Tuning a minibinder against Shewanella FliL

We started with a 67-residue minibinder whose two helices lay against a largely helical surface of FliL, a flagellar protein from Shewanella. Every complex here was modelled and every binding outcome predicted from those models, with nothing measured.

The target sequence: MAIGSKKIGKLSGLTMVFLAWSAGIFWVGWKSPELFGEPFTAFEPAPKVAQFYPLEKFIFSVPGKDTSHYLLLEMALKSRSDDAANIIRDADPLIKNALMKMFSQKEYEELHASHQLELLQTEAQVLLATVLTENNFSIELDDVLFTRMVIQ

The starting binder: DLMIKMIILELLRATIANIRYLRRRRDRIKNSPEADSEPGKRAIRIVDFLIRIGKELLREFRKLLNQ

This is the structural model for those sequences.
Amino acid sequence: MAIGSKKIGKLSGLTMVFLAWSAGIFWVGWKSPELFGEPFTAFEPAPKVAQFYPLEKFIFSVPGKDTSHYLLLEMALKSRSDDAANIIRDADPLIKNALMKMFSQKEYEELHASHQLELLQTEAQVLLATVLTENNFSIELDDVLFTRMVIQ
Amino acid sequence: DLMIKMIILELLRATIANIRYLRRRRDRIKNSPEADSEPGKRAIRIVDFLIRIGKELLREFRKLLNQ
């Protein structure tokens, strides 16, 4: 009972802050106020065709119960941003660091045991989008696709 | 446990979307004729403040995801 409530309480508090912040964004404007569901703007022109940007292969050390394992990972980033190639190249160390941290927190049994490929891809996509946004890179990261994953 | 993780991932996605919206709005104000006006300058400051809050939320949600 008590063990999980600290995390749930913190999540609840952060969610309340998120809602207040979102409400504040709704009220932002030197323009006429519009309700959230009010529109417009579609606004931006037709989106560009998404392209895939393969990354260099990664080898990570993954902890296991008895010993460390190695994970070989090949992936591509899907983005429709015009400057995606340059941004990915410029942010290469940041992308590598974020992925290294993500997979270092995974255990071998977690990665091996299930059909978690889609969850891992979603987690990686959100993580990379978060890190790139925090560091002021203006890239829209549509997807992360693992093209090869080998665990030894 | 998995449900909590998915909730945090969705909150992260929503926070990123809000930050993208704020950045686009800031850029539109900066490119408008009103950019040098006092109301325009105040609007840019307010939007920049909201972006900073969003980046803190990203950081905090990411911490919670990892623990």

Both binder helices gathered around a hydrophobic stretch of the target that included Phe18, Trp21 and Ile25. They also met a second target helix, along Val126, Thr130 and Thr133, while salt bridges reached the target's Glu123, Glu134 and Glu140. Each trial changed the best binder so far, which I'll call the working design.

Trial 1 changed Arg28 to Leu in the first helix, and here was the deal: predicted binding was about the same. The arginine had only grazed the target's Phe43, and the leucine rested against its Phe40 instead. That new hydrophobic contact brought no clear benefit, so Arg28 stayed.

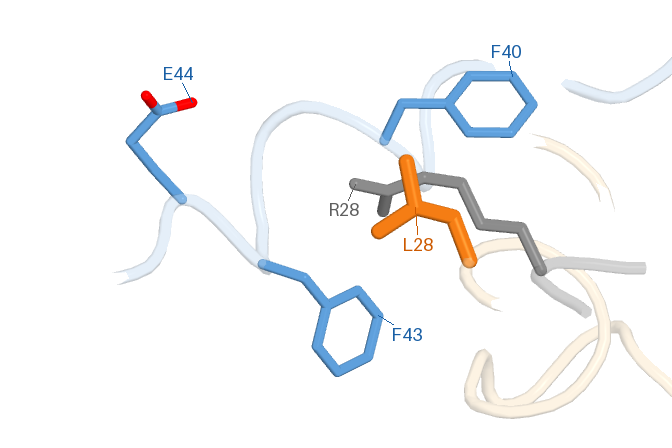
Arg28 to Leu, with the old side chain in gray, the new one in orange, and target residues Phe40, Phe43 and Glu44 in blue. Dashes in these pictures mark polar contacts in a single prediction; the discussion ignores those that don't recur across predictions.

For trial 2, Arg20 to Tyr, the predicted effect on binding was favorable. This first-helix arginine had formed a salt bridge with Glu140 in a target loop. Tyrosine gave that up but lay along the target's Ser138, Ile139 and Glu140, suggesting that a broad ring suited the loop better than a charge pair. Tyr20 joined the working design.

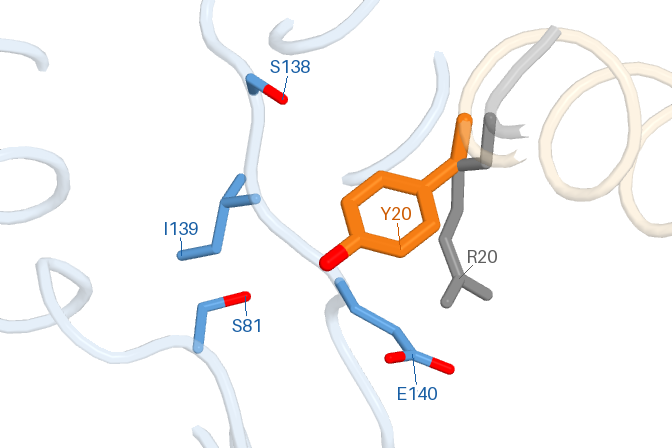
Arg20 to Tyr, beside target residues Ser138, Ile139 and Glu140.

Carrying Glu60 to Asp in trial 3, the binder was predicted to match the working design. The second-helix side chain became shorter while keeping both its charge and its contact with the target's Leu14, which may be why little changed. Glu60 remained.

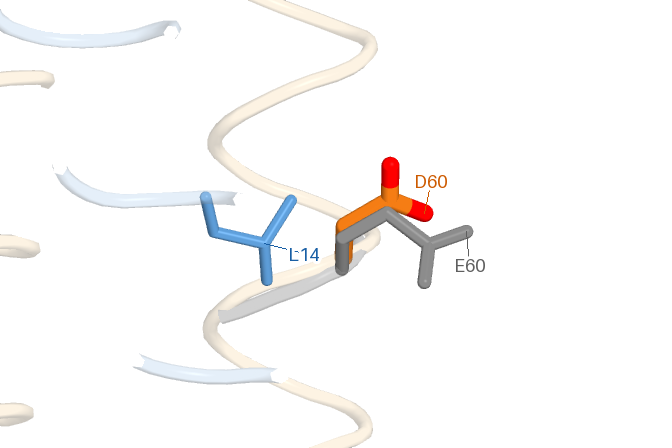
Glu60 to Asp, next to the target's Leu14.

The story in trial 4, Pro39 to Ala, was about the same predicted binding. Either residue at this second-helix position merely brushed the target's Leu35, so there was apparently little to gain or lose. The proline stayed.

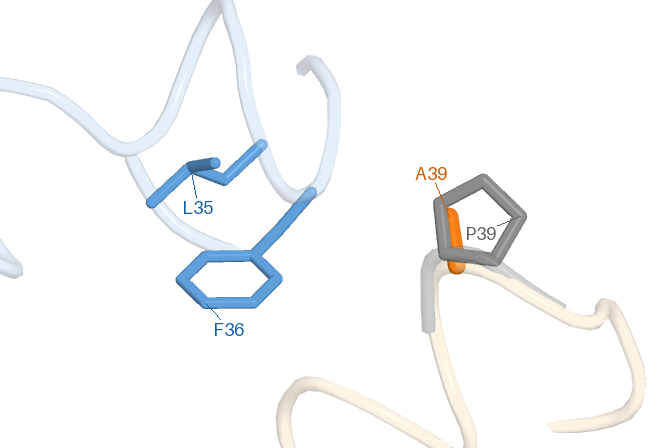
Pro39 to Ala, with target residues Leu35 and Phe36.

Trial 5 took Ile16 to Leu, and its computed effect was favorable for binding. From the first helix, isoleucine had touched the target's Ala129 and Thr130, and leucine also reached Thr133. Moving the side chain's branch outward may have improved the fit between the helices. Elsewhere, the binder's Met6, Leu9 and Arg13 gained contacts along that target helix, although its Ile19 left Thr133 and hydrogen bonds to the target's Asn136 disappeared. Leu16 was carried forward.

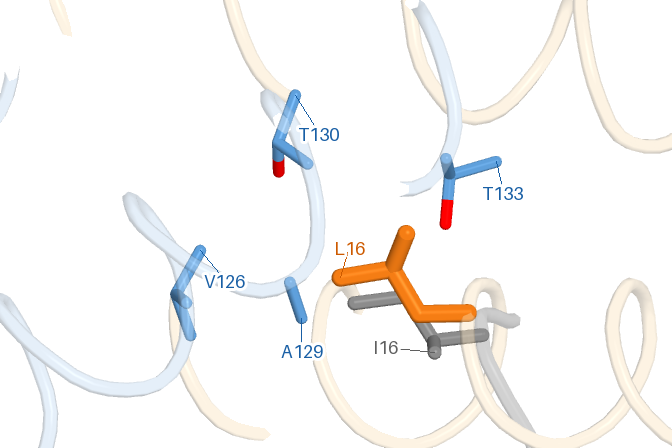
Ile16 to Leu, facing target residues Ala129, Thr130 and Thr133.

With Leu16 to Ala and Arg28 to Lys together in trial 6, the modelled interaction was far weaker than the working design's. Alanine hardly reached the target's Ala129 and Thr133, where leucine had sat snugly. Arg28 had by now settled against the target's Phe43 and formed a salt bridge with its Glu44, whereas lysine found no lasting partner. Lost hydrophobic packing at position 16 was a plausible cause, but the two substitutions were not separated. Neither was kept.

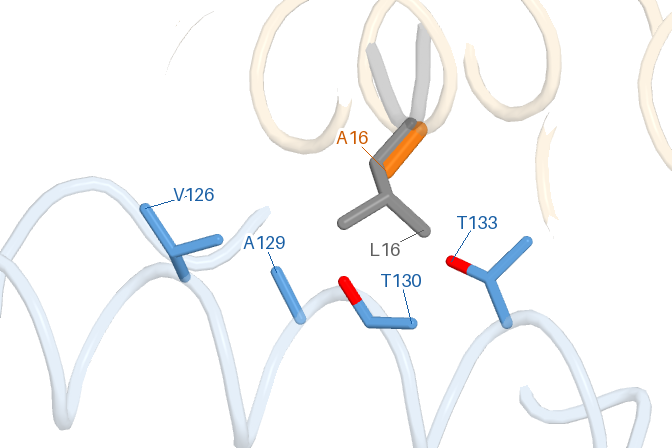
Leu16 to Ala, facing target residues Ala129, Thr130 and Thr133.

So how about trial 7, Leu50 to Phe? It was predicted to bind about as well as the working design. Leucine, in the second helix, had touched the target's Ile25, and phenylalanine spread onto its Trp21, Gly24 and Val28 too, preserving a backbone hydrogen bond to Trp21. The binder's Tyr20 lost a hydrogen bond to target Ser81, possibly offsetting the wider coverage. Leu50 stayed.

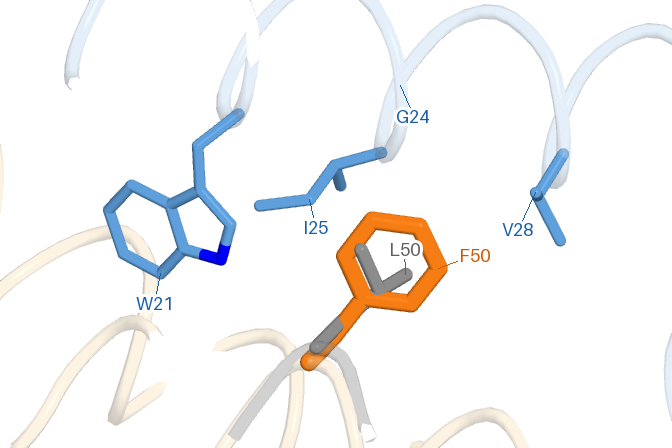
Leu50 to Phe, among target residues Trp21, Gly24, Ile25 and Val28.

For trial 8, Pro39 to Gly, the predicted effect was neutral. Proline now leaned on the target's Phe36, which glycine scarcely touched, and the binder's Arg13 gained a hydrogen bond to target Gln125. Together with the alanine result, this suggested that the proline ring contributed little. The working design was unchanged.

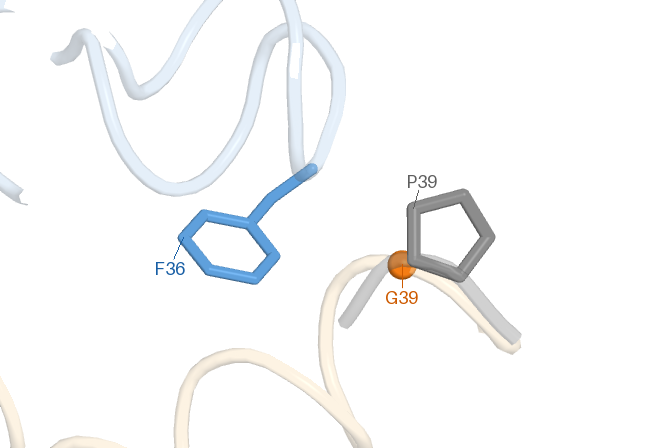
Pro39 to Gly, near the target's Phe36.

Bearing Arg25 to Ile in trial 9, the binder was on a par with the working design in predicted strength. The long arginine had reached from the first helix to the target's Phe40, while isoleucine made no consistent contact. That contact seemed dispensable, though the hydrogen bond from binder Arg13 to target Gln125 appeared here too. Arg25 was retained.

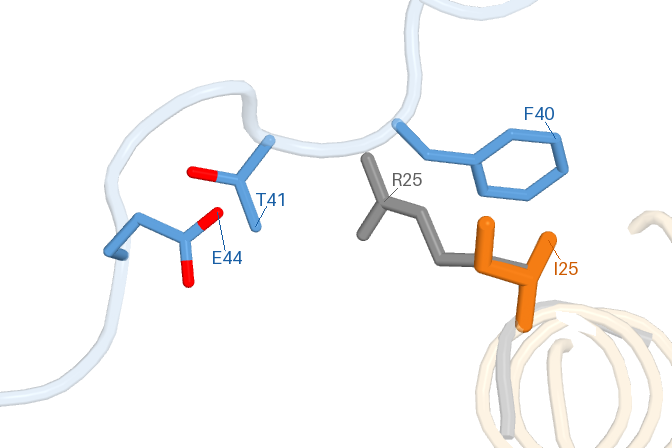
Arg25 to Ile, with target residues Phe40, Thr41 and Glu44.

Here was the upshot of trial 10, Ile4 to Met: much the same predicted binding. Near the start of the first helix, isoleucine had met the target's Ile8, and the longer, more flexible methionine met its Lys7 as well. The extra reach made no clear difference, and Ile4 stayed.

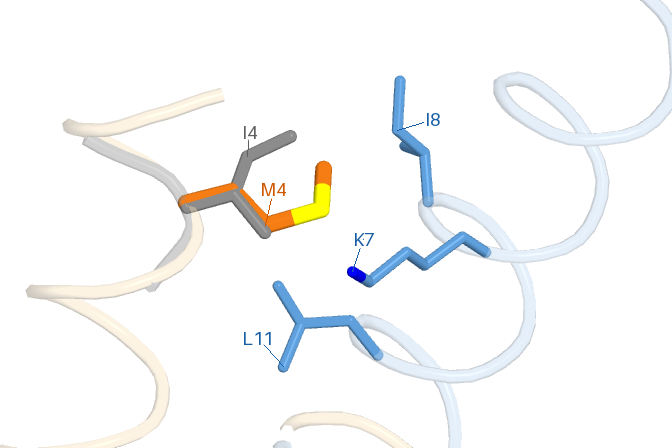
Ile4 to Met, beside target residues Lys7, Ile8 and Leu11.

Trial 11, Thr15 to Val, came out neutral for computed binding. Replacing a hydroxyl with a methyl kept this first-helix residue on the target's Trp21 and added its Phe18. But the binder's Leu16 lost target Thr130 and its Leu22 lost target Trp21, so gains and losses may have cancelled. Thr15 remained.

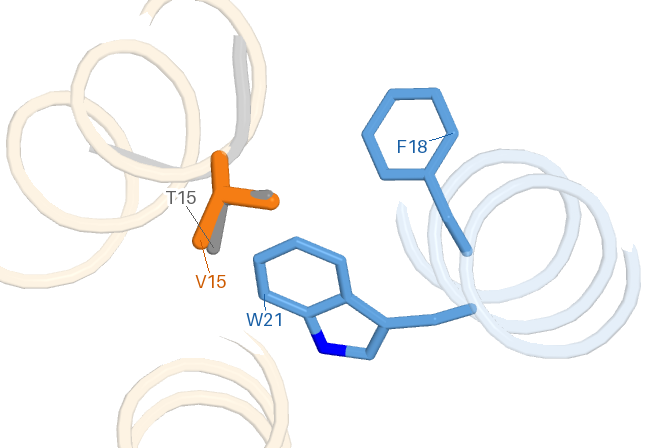
Thr15 to Val, against target residues Phe18 and Trp21.

Carrying Gly54 to Trp in trial 12, the binder formed a weaker predicted interaction than the working design. Glycine, in the second helix, had only skimmed the target's Trp21, while tryptophan pressed against its Phe18, Trp21 and Ile25. Meanwhile the binder's Thr15 and Asn18 came off Trp21, and Asn18 lost its hydrogen bond to target Ser22. The bulky ring probably crowded out the first helix's contacts. Gly54 was kept.

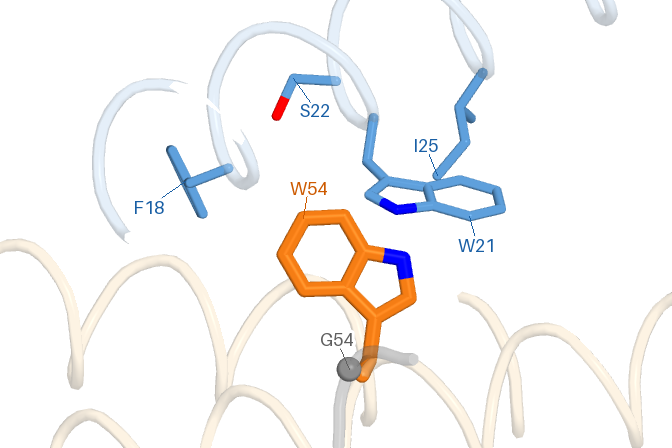
Gly54 to Trp, among target residues Phe18, Trp21, Ser22 and Ile25.

Trial 13 paired Ile53 to Val with Phe61 to Met, and the deal here was roughly equal predicted binding. In the second helix, valine preserved isoleucine's contact with the target's Trp21. Phenylalanine had touched the target's Leu14 and Phe18, and methionine held only Phe18. New contacts elsewhere, including binder Ile7 with target Leu11, may have compensated. Neither substitution was adopted.

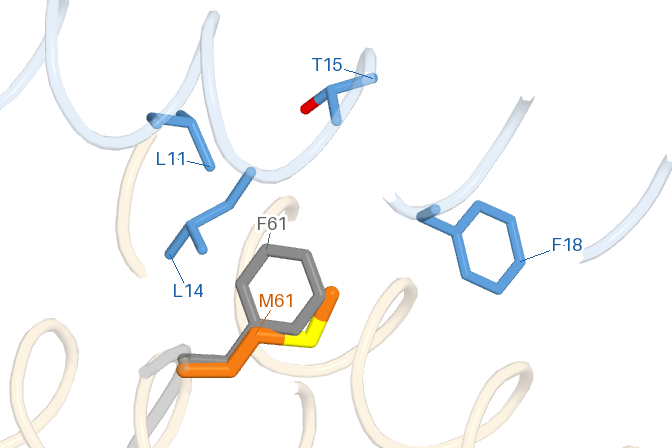
Phe61 to Met, with target residues Leu11, Leu14, Thr15 and Phe18.

For trial 14, Arg28 to Ala with Ile46 to Val, the predicted effect was favorable. Alanine still touched the target's Phe43 but gave up arginine's salt bridge to its Glu44. In the second helix, valine kept isoleucine's contact with target Phe36 and added target Val28. The binder's Ile19 regained target Thr133, and its Tyr20 and Arg23 formed hydrogen bonds to the target backbone at Leu141 and Phe137, although its Leu9 and Arg13 lost contacts. Smaller side chains may have let the binder settle differently, but neither substitution could be credited alone. Both entered the working design.

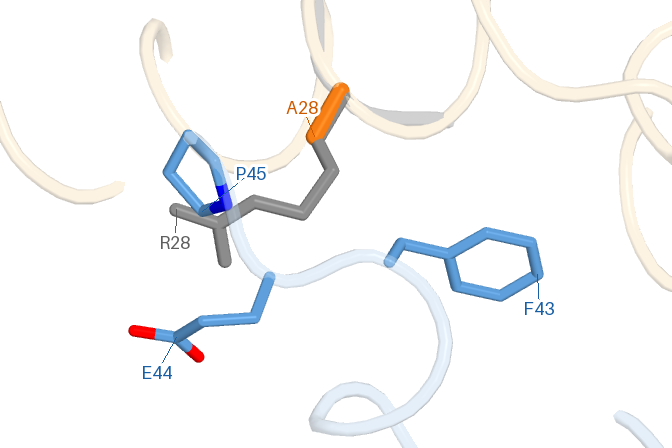
Arg28 to Ala, with the old binder laid onto the new pose, near target residues Phe43, Glu44 and Pro45.

With Leu12 to Tyr in trial 15, the predicted interaction was far weaker than that of the working design. Tyrosine kept this first-helix position on the target's Val126 and even added a hydrogen bond to its Thr130. However, the binder's Ile19 and Lys55 lost target Thr133, and its Arg23 lost a hydrogen bond to the backbone of target Ile139. The larger, more polar ring may have shifted the binder along that side. Leu12 stayed.

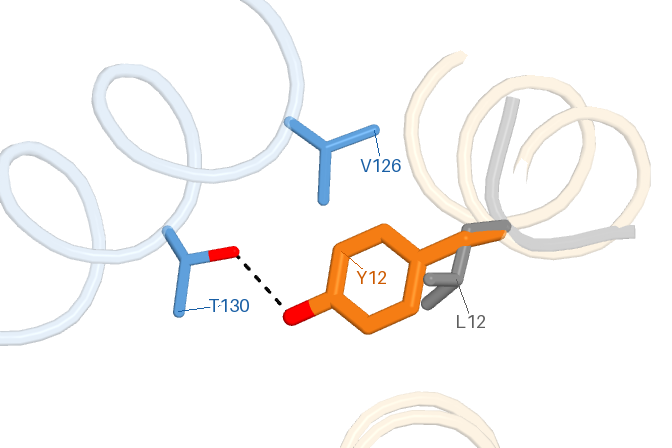
Leu12 to Tyr, facing target residues Val126 and Thr130.

The story for trial 16, Leu64 to Gly, was worse predicted binding. Near the end of the second helix, leucine had nestled against the target's Lys7, Lys10 and Leu11. Glycine held none of them, and the binder's Ile4 also lost target Ile8. The missing packing probably mattered, and glycine may have loosened the helix too. Leu64 was retained.

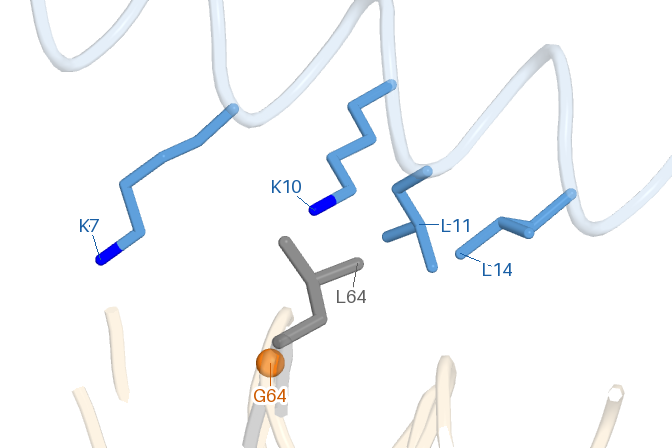
Leu64 to Gly, beside target residues Lys7, Lys10 and Leu11.

Trial 17 combined Glu34 to Phe with Arg62 to Lys, and the predicted effect was neutral. In the binder's loop, phenylalanine removed a negative charge near the target's Glu38, kept contact with its Phe43 and added its Pro39. In the second helix, lysine preserved the salt bridge to target Glu134 but lost arginine's contact with target Thr130. The contacts did not show whether these effects cancelled or were simply small. Neither substitution was kept.

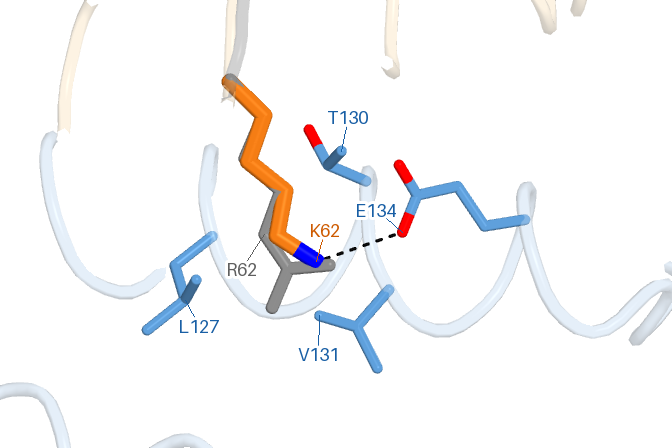
Arg62 to Lys, with target residues Leu127, Thr130, Val131 and Glu134.

The best design overall was the one from trial 14, carrying Ile16 to Leu, Arg20 to Tyr, Arg28 to Ala and Ile46 to Val. It was predicted to bind far better than the starting binder, and its interface was modelled with confidence.

The final binder: DLMIKMIILELLRATLANIYYLRRRRDAIKNSPEADSEPGKRAIRVVDFLIRIGKELLREFRKLLNQ

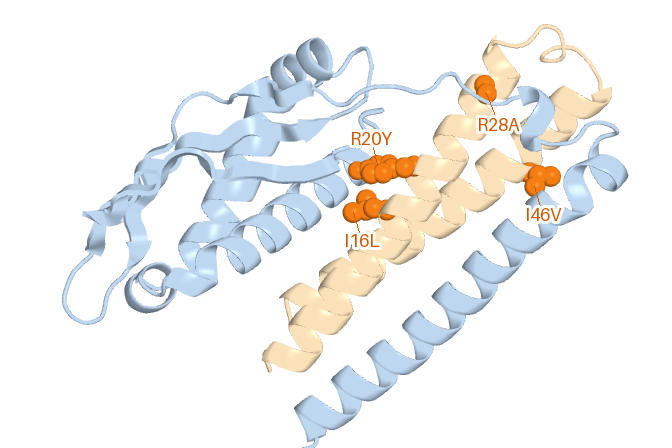
The final complex, with the target in pale blue, the binder in pale orange, and side chains that differ from the start as orange spheres.

So what did this target want? The predictions favored well-fitted hydrophobic side chains against its helices: the binder's Leu12 on target Val126, Leu16 on target Ala129, and Leu64 by target Lys7, Lys10 and Leu11. The binder's Thr15, Asn18, Leu50, Ile53, Leu57 and Phe61 surrounded the target's Phe18, Trp21 and Ile25, although Asn18 and Leu57 were never varied. Along the target loop at Glu140, the models preferred tyrosine to arginine at binder position 20, and elsewhere they favored the smaller Ala28 and Val46 as a pair.

The predictions argued against tyrosine at binder position 12, tryptophan in place of Gly54, and stripping the side chain from position 64 or, probably, shrinking it at 16. Binder positions 4, 25, 39 and 60 tolerated what was tried without improving. Above all, they favored a good fit across the whole interface, since a side chain that gained contacts of its own could still cost its neighbors theirs.